The target is the invasion protein IalB from Mesorhizobium, possibly one domain of it, and the binder is a 94-residue minibinder.

Target sequence: MPSAPDLRRSRNASSINCSSGSSTAELQCQVSQNLTEAKTGQRVLTVTVRRDKGNGSLAMLLALPHGLFLPSGASYQIDQGQKTTVAIQTSDQNGAYAAAPLSPELIAAMKAGTNLNIGMESVTRKPVTIPVSLAGFTAAIDKLEAIK

Starting binder sequence: EEDFPLYIIRKILEKDPVAITVDIEPFEDEDGNEYSTYTISRNGSPVLNMIESSDGYIWAKSPDKEKYKKLTKKELEELVDGIKTFDEFLDYFN

Everything below, structures and outcomes alike, is a computed prediction; none of it was measured in an assay.

The site centers on a target strand, S15 to S20. Beside it lie the loop from M1 to R8, a second loop from G21 to L27, and the chain's end around K143, A146 and I147. In the starting model, the binder's first strand paired with the target strand through the backbones of I20, V22 and I24. Binder helix residues L6 and L13 covered C18, I147, A25 and L27. At the edges, binder W59 packed on P2, F27 packed on L7, D3 formed a salt bridge with K143, and E28 formed one with R11.

## V22K with P26N

V22 sat mid-strand in the binder, its backbone paired with target C18; P26, further along, made only slight contact with S14. The mutations put a positive charge at 22 and a polar amide at 26. This variant was expected to be a much weaker binder, and the running best stayed the starting design. The model could not place the complex reliably, so there are no new contacts to read. A likely reason is that lysine's charge suited this place beside C18 poorly, though P26N may have contributed.

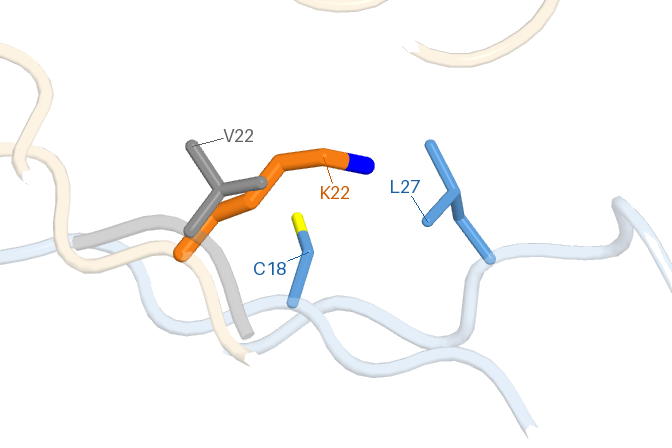
Binder mutation V22K near target residues C18 and L27, with the old side chain in gray, the new one in orange and the target in blue. In every panel, a dashed line is a polar contact in that particular model; only those that persist from model to model count as bonds in the text.

## E1F with R10L

Both mutations replaced a charged binder residue with a hydrophobic one. E1 had lain near A146, and R10 near A25, L27 and I147, each with little contact. The pair was predicted to be harmless, with no real change in affinity, and was not carried forward. F1 now packed on I147 and L10 on L27. The added hydrophobic contact probably brought too little to matter, and binder E30 also came near D6, a like charge.

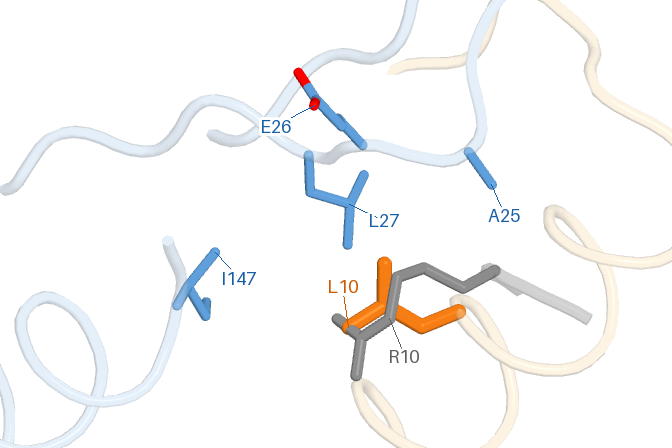
Binder mutation R10L near target residues A25, E26, L27 and I147.

## E28A with G32R

E28 held the salt bridge with target R11, while G32 had no steady contact with the target. The first mutation removed a charge and the second added one. The computed affinity was about that of the running best, which was kept. A28 made only faint contact with R8, R32 reached nothing steadily, and W59 lost its packing on P2. The salt bridge therefore seems to have added little, perhaps because charged groups at a surface are also well served by water.

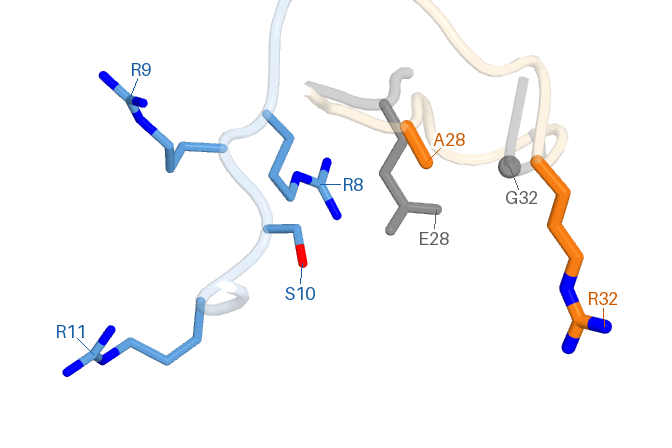
Binder mutations E28A and G32R near target residues R8, R9, S10 and R11.

## L6Y with S36N

On the binder's helix, L6 packed on C18 and I147; S36 sat at the margin near K143. Tyrosine brought a larger aromatic ring to position 6, and asparagine a larger polar group to position 36. Neither gain nor loss was predicted, and the running best did not change. Y6 kept I147 but exchanged C18 for L27, while N36 stayed marginal. One hydrophobic contact probably made up for the other.

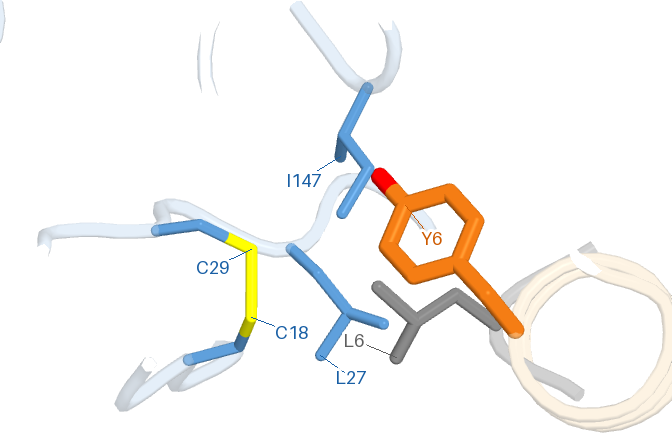
Binder mutation L6Y near target residues C18, L27, C29 and I147.

## V22A with Y68N

Position 22 was tried again, this time with a smaller nonpolar residue in place of valine. Y68, in a binder loop, had no steady target contact before its mutation to asparagine. The variant was computed to be neither favorable nor unfavorable, and it was set aside. A22 kept the backbone pairing with C18, although L6 no longer packed on that residue. Alanine is small and uncharged, which likely let the strand stay in place.

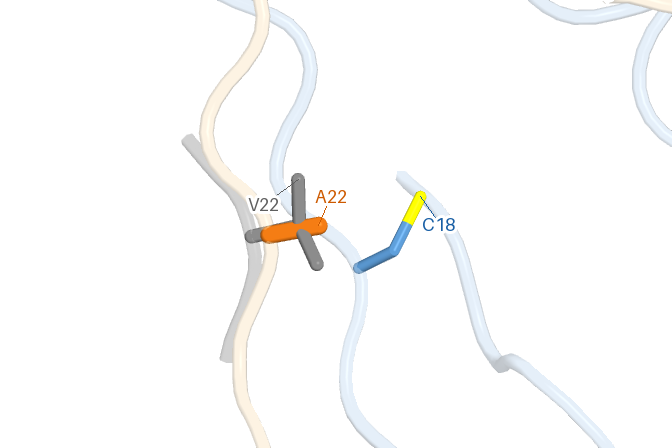
Binder mutation V22A beside target residue C18.

## P17L with V18Y

These neighbors lie in the loop leading into the binder's first strand. P17 packed on S23 and T24, and V18 made a hydrogen bond to S20 through its own backbone. Both mutations enlarged the side chain. Affinity was expected to stay about level, so the running best remained. L17 added A25 to its contacts and Y18 kept its backbone bond, but L6 lost C18, L13 lost L27 and E14 lost A25. The gain in the loop was probably offset by those losses on the helix.

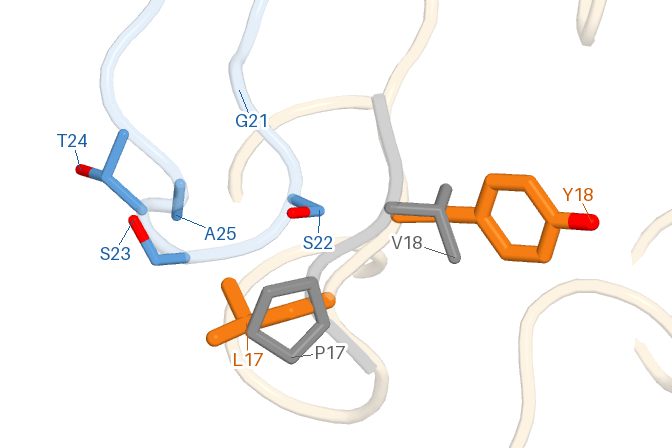
Binder mutations P17L and V18Y near target residues G21, S22, S23, T24 and A25.

## V22A with E25Y

V22A returned with a different partner. E25, on the same binder strand, had made slight contact with S15, and tyrosine replaced its charge with a large aromatic ring. Again the prediction was of a harmless change, and neither mutation was kept. A22 preserved the pairing with C18, and Y25 packed on S15. L6 lost C18 and L13 lost L27, which may have canceled what the tyrosine brought.

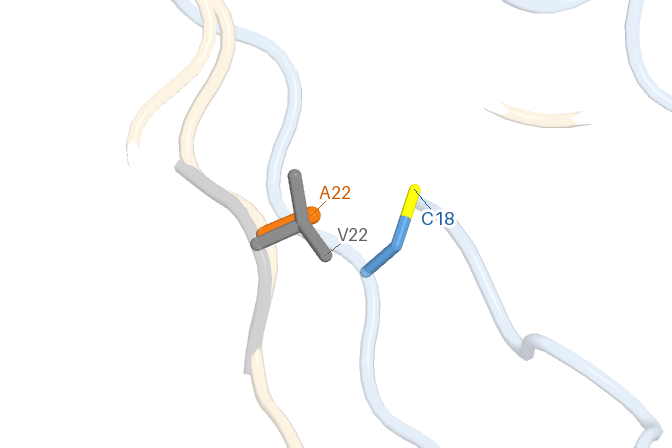
Binder mutation V22A beside target residue C18, in the variant that also carried E25Y.

## E34D with K70F

E34 lay near target R11 with little contact, and K70, in a binder loop, had no steady contact at all. The first mutation shortened an acidic side chain; the second exchanged a charged one for an aromatic ring. This variant was expected to be a stronger binder, and both mutations entered the running best. F70 packed on P2, and W59 gained a hydrogen bond to that residue's backbone, while D34 touched nothing steadily. The likely source of the gain is the aromatic contact with nonpolar P2, although the two mutations were not separated.

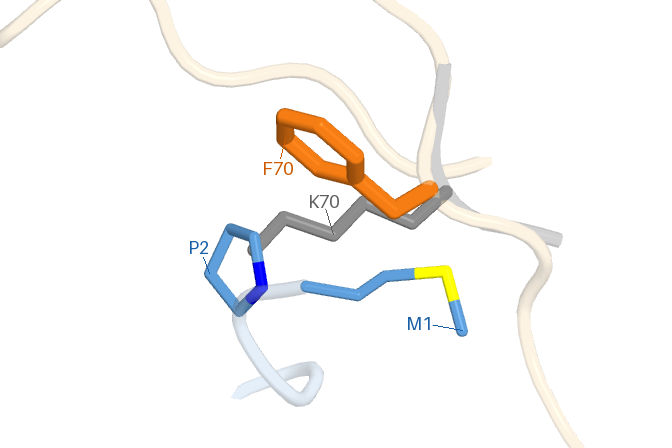
Binder mutation K70F near target residues M1 and P2.

## E14K with F27A

In the new running best, E14 packed on A25, and F27 on L7, R8 and R9. One mutation reversed a charge on the helix; the other cut a large aromatic ring down to a methyl group. The two together were predicted to be harmless, and the running best stood. K14 still packed on A25, and A27 still met L7 but lost R8 and R9. The large ring at 27 seems to have been dispensable.

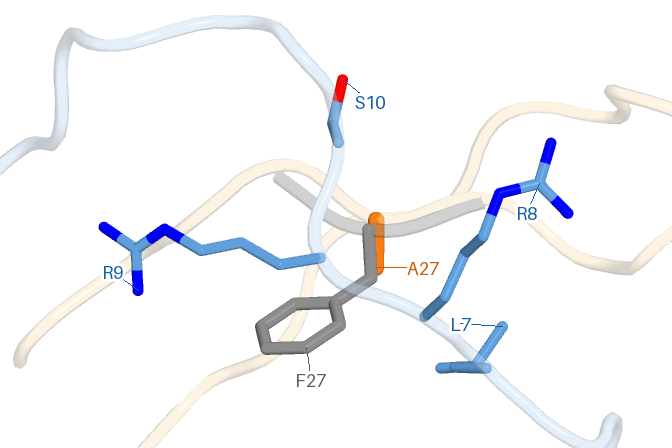
Binder mutation F27A near target residues L7, R8, R9 and S10.

## I20F with Y35K

I20 paired with S20 through its backbone, and Y35, on the binder's second strand, packed on P5 and L7. The mutations enlarged the first side chain and made the second a positive charge. A large loss of affinity was predicted, and the variant was dropped. F20 kept the backbone bonds and even packed on S20 and L27, but K35 had no steady contact with the target. Losing the aromatic packing on P5 and L7 is the likelier cause, though I20F cannot be cleared.

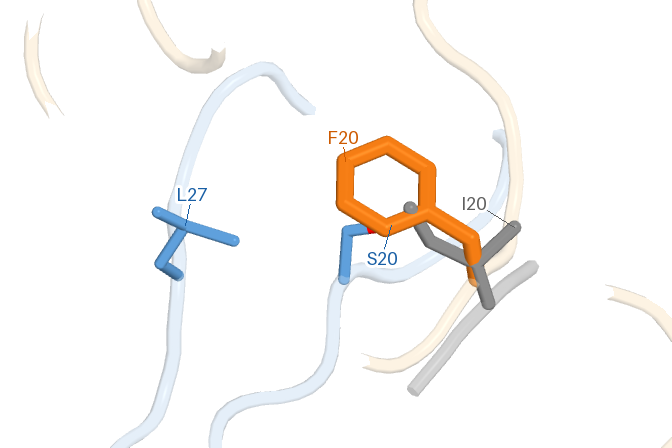
Binder mutation I20F near target residues S20 and L27.

## L13F with Y35E

L13, on the helix, packed on A25 and L27. Phenylalanine made it bulkier, while Y35 this time became an acid. This mutation pair, too, was computed to be highly unfavorable, leaving the running best as it was. F13 moved to S20, T24 and A25, giving up L27, and E35 held no steady contact. A charge of either sign at 35 thus accompanied a large loss, which suggests that the nonpolar patch of P5 and L7 is poorly served by one.

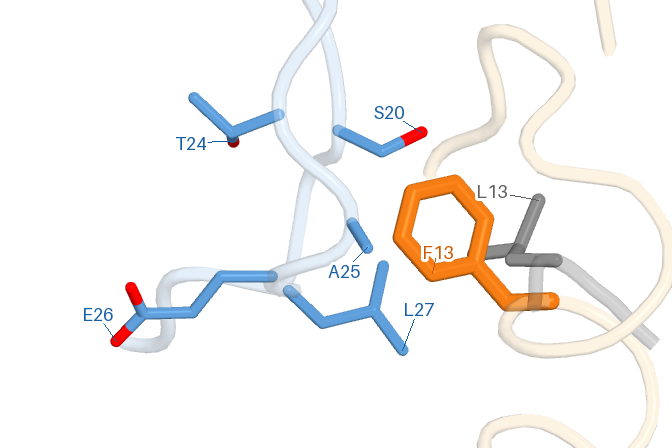
Binder mutation L13F near target residues S20, T24, A25, E26 and L27.

## I20V with Y35F

Here both mutations were conservative: a slightly smaller aliphatic residue at 20, and at 35 an aromatic ring without tyrosine's hydroxyl. The variant was nonetheless expected to be a weaker binder, by a plain margin, and was not adopted. V20 kept its backbone bonds with S20. F35 still packed on P5 but no longer on L7, and E28 lost its backbone pairing with R8. Tyrosine's hydroxyl may matter at 35, but the contacts do not settle which mutation was responsible.

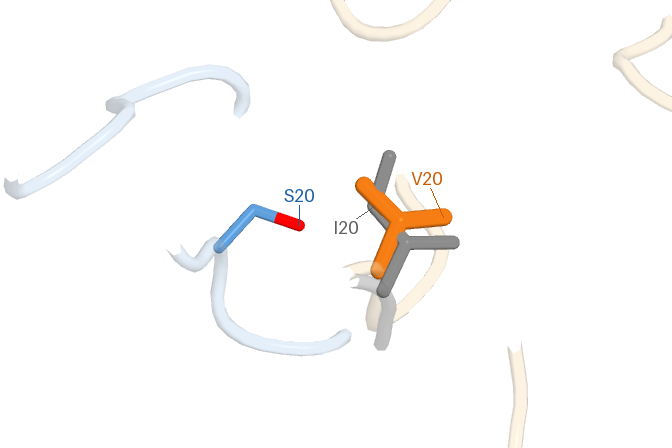
Binder mutation I20V beside target residue S20.

## V22H with W59L

V22 still paired with C18. W59 packed on P2, S3, A4 and P5 and made a side-chain hydrogen bond to the backbone of P2. Histidine brought a polar ring to 22, and leucine removed the aromatic ring at 59. The pair was predicted to be very harmful, and the running best was retained. No trustworthy arrangement of the complex emerged, so the new contacts are unknown. Leucine cannot make tryptophan's side-chain hydrogen bond, and a polar group at 22 may also have hurt.

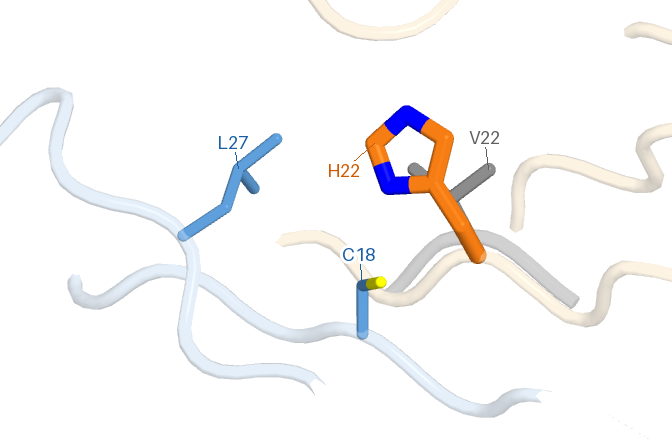
Binder mutation V22H near target residues C18 and L27.

## A19L with V22R

A19, in the loop before the strand, packed on S22, and V22 held its usual place against C18. The mutations added bulk at 19 and a long, positively charged side chain at 22. Affinity was expected to fall sharply, and neither mutation was kept. Once more the predicted pose was too uncertain to interpret. Arginine's size and charge are a plausible cause, but leucine at 19 was not tested apart from it.

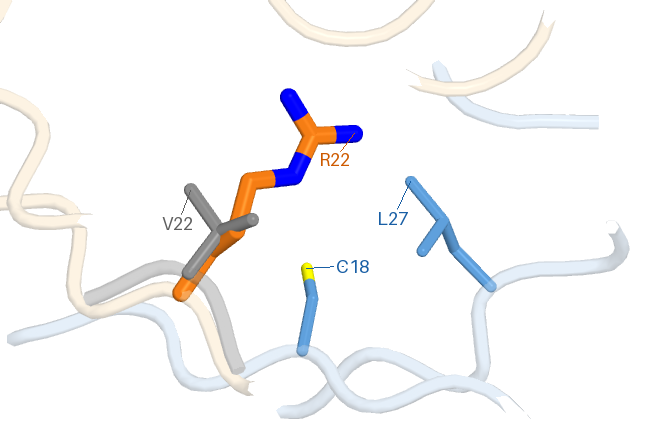
Binder mutation V22R near target residues C18 and L27.

## D3P with F27A

D3 formed the salt bridge with K143, and F27 packed on L7, R8 and R9. Proline removed the acid at 3, while F27A was tried a second time. The combination was expected to enhance affinity, and both mutations joined the running best. P3 packed on K143 in place of the salt bridge, A27 kept L7, and A19 regained G21. These contacts do not clearly explain the gain. F27A had made no difference alongside E14K, which hints at D3P without proving it.

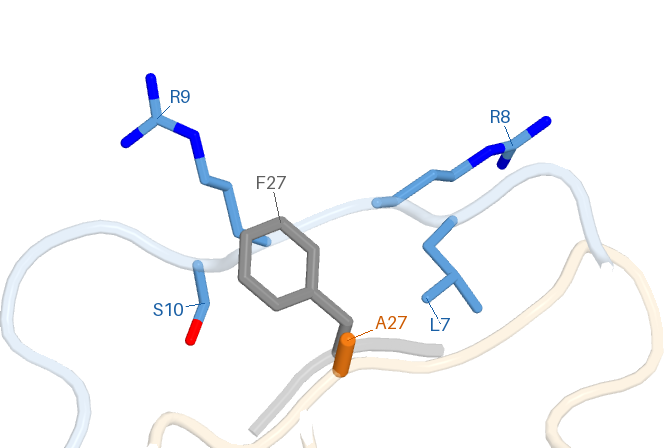
Binder mutation F27A near target residues L7, R8, R9 and S10.

## E1Q with D29E

E1 was marginal, near A146, and D29 made slight contact with P5, D6 and L7. One mutation neutralized a charge; the other kept the charge on a longer side chain. The variant was computed to be unfavorable, by a plain margin, and the running best held. Q1 stayed marginal and E29 lost steady contact. A27 and Y35 both came away from L7, and E28 lost its pairing with R8. The extra length at 29 may have disturbed this edge, but the cause remains uncertain.

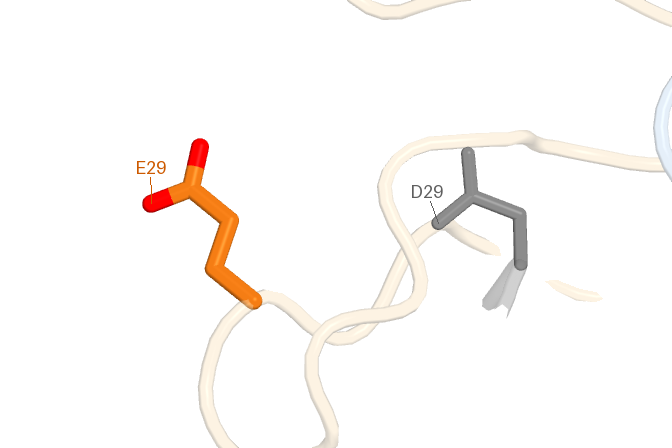
Binder mutation D29E, with the old binder laid onto the new pose and no target residue close enough to be drawn.

## A19N with E30Q

A19 packed on G21 and S22, and E30 lay at the margin near D6 and R8. Both mutations introduced an uncharged amide. No meaningful shift in affinity was predicted, and the running best was left unchanged. N19 made a side-chain hydrogen bond to the backbone of S22 in place of alanine's packing, and Q30 remained marginal near D6. The new polar bond probably just replaced the contact it displaced.

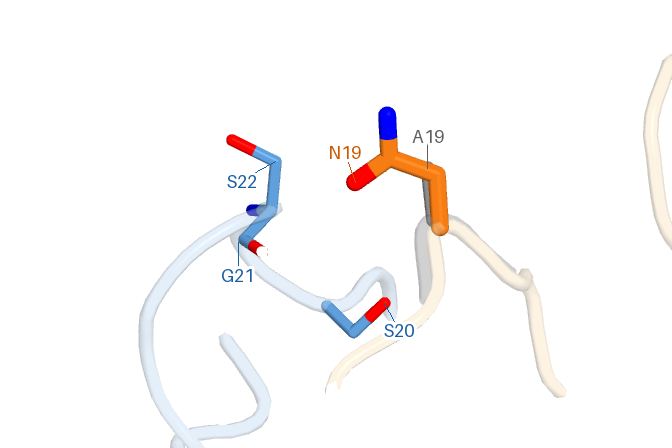
Binder mutation A19N near target residues S20, G21 and S22.

## The best design

The overall best was the running best with D3P, F27A, E34D and K70F, predicted to be a far stronger binder than the starting design.

Final binder sequence: EEPFPLYIIRKILEKDPVAITVDIEPAEDEDGNDYSTYTISRNGSPVLNMIESSDGYIWAKSPDKEKYKFLTKKELEELVDGIKTFDEFLDYFN

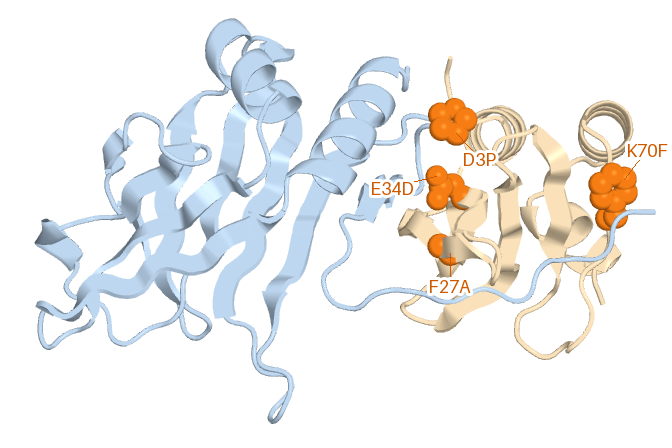
The whole final complex, with the target in pale blue, the binder in pale orange and the side chains that differ from the start as orange spheres.

## What this target wants from a binder

The predictions favor a binder strand paired with target residues I16 to S20. At binder position 22, beside C18, they favor a small, nonpolar side chain: valine and alanine were both tolerated, while lysine, histidine and arginine each came with a large predicted loss, always beside another mutation.

The target's first residues, M1 to L7, appear to want aromatic partners. Tyrosine at 35 was the best choice tried against P5 and L7; lysine and glutamate there accompanied large losses and phenylalanine a plain one, again never alone. Tryptophan at 59 looks worth keeping over P2 to P5, though its one replacement was paired with V22H. Phenylalanine at 70, against M1 and P2, came with a predicted gain shared with E34D.

Near L7, alanine at 27 was enough. Near K143, proline at 3 was compatible with a predicted improvement, so an acid there seems unnecessary. On the helix, leucines at 6 and 13 suit C18, I147, A25 and L27; tyrosine at 6 was tolerated, while phenylalanine at 13 was tried only beside the harmful-looking Y35E. At 19, alanine and asparagine both served, and leucine remains unresolved.

What to avoid, on these predictions, is charge at 22 or 35. It also seems unwise to count on salt bridges at the edge: those from D3 and E28 were both lost without a predicted penalty.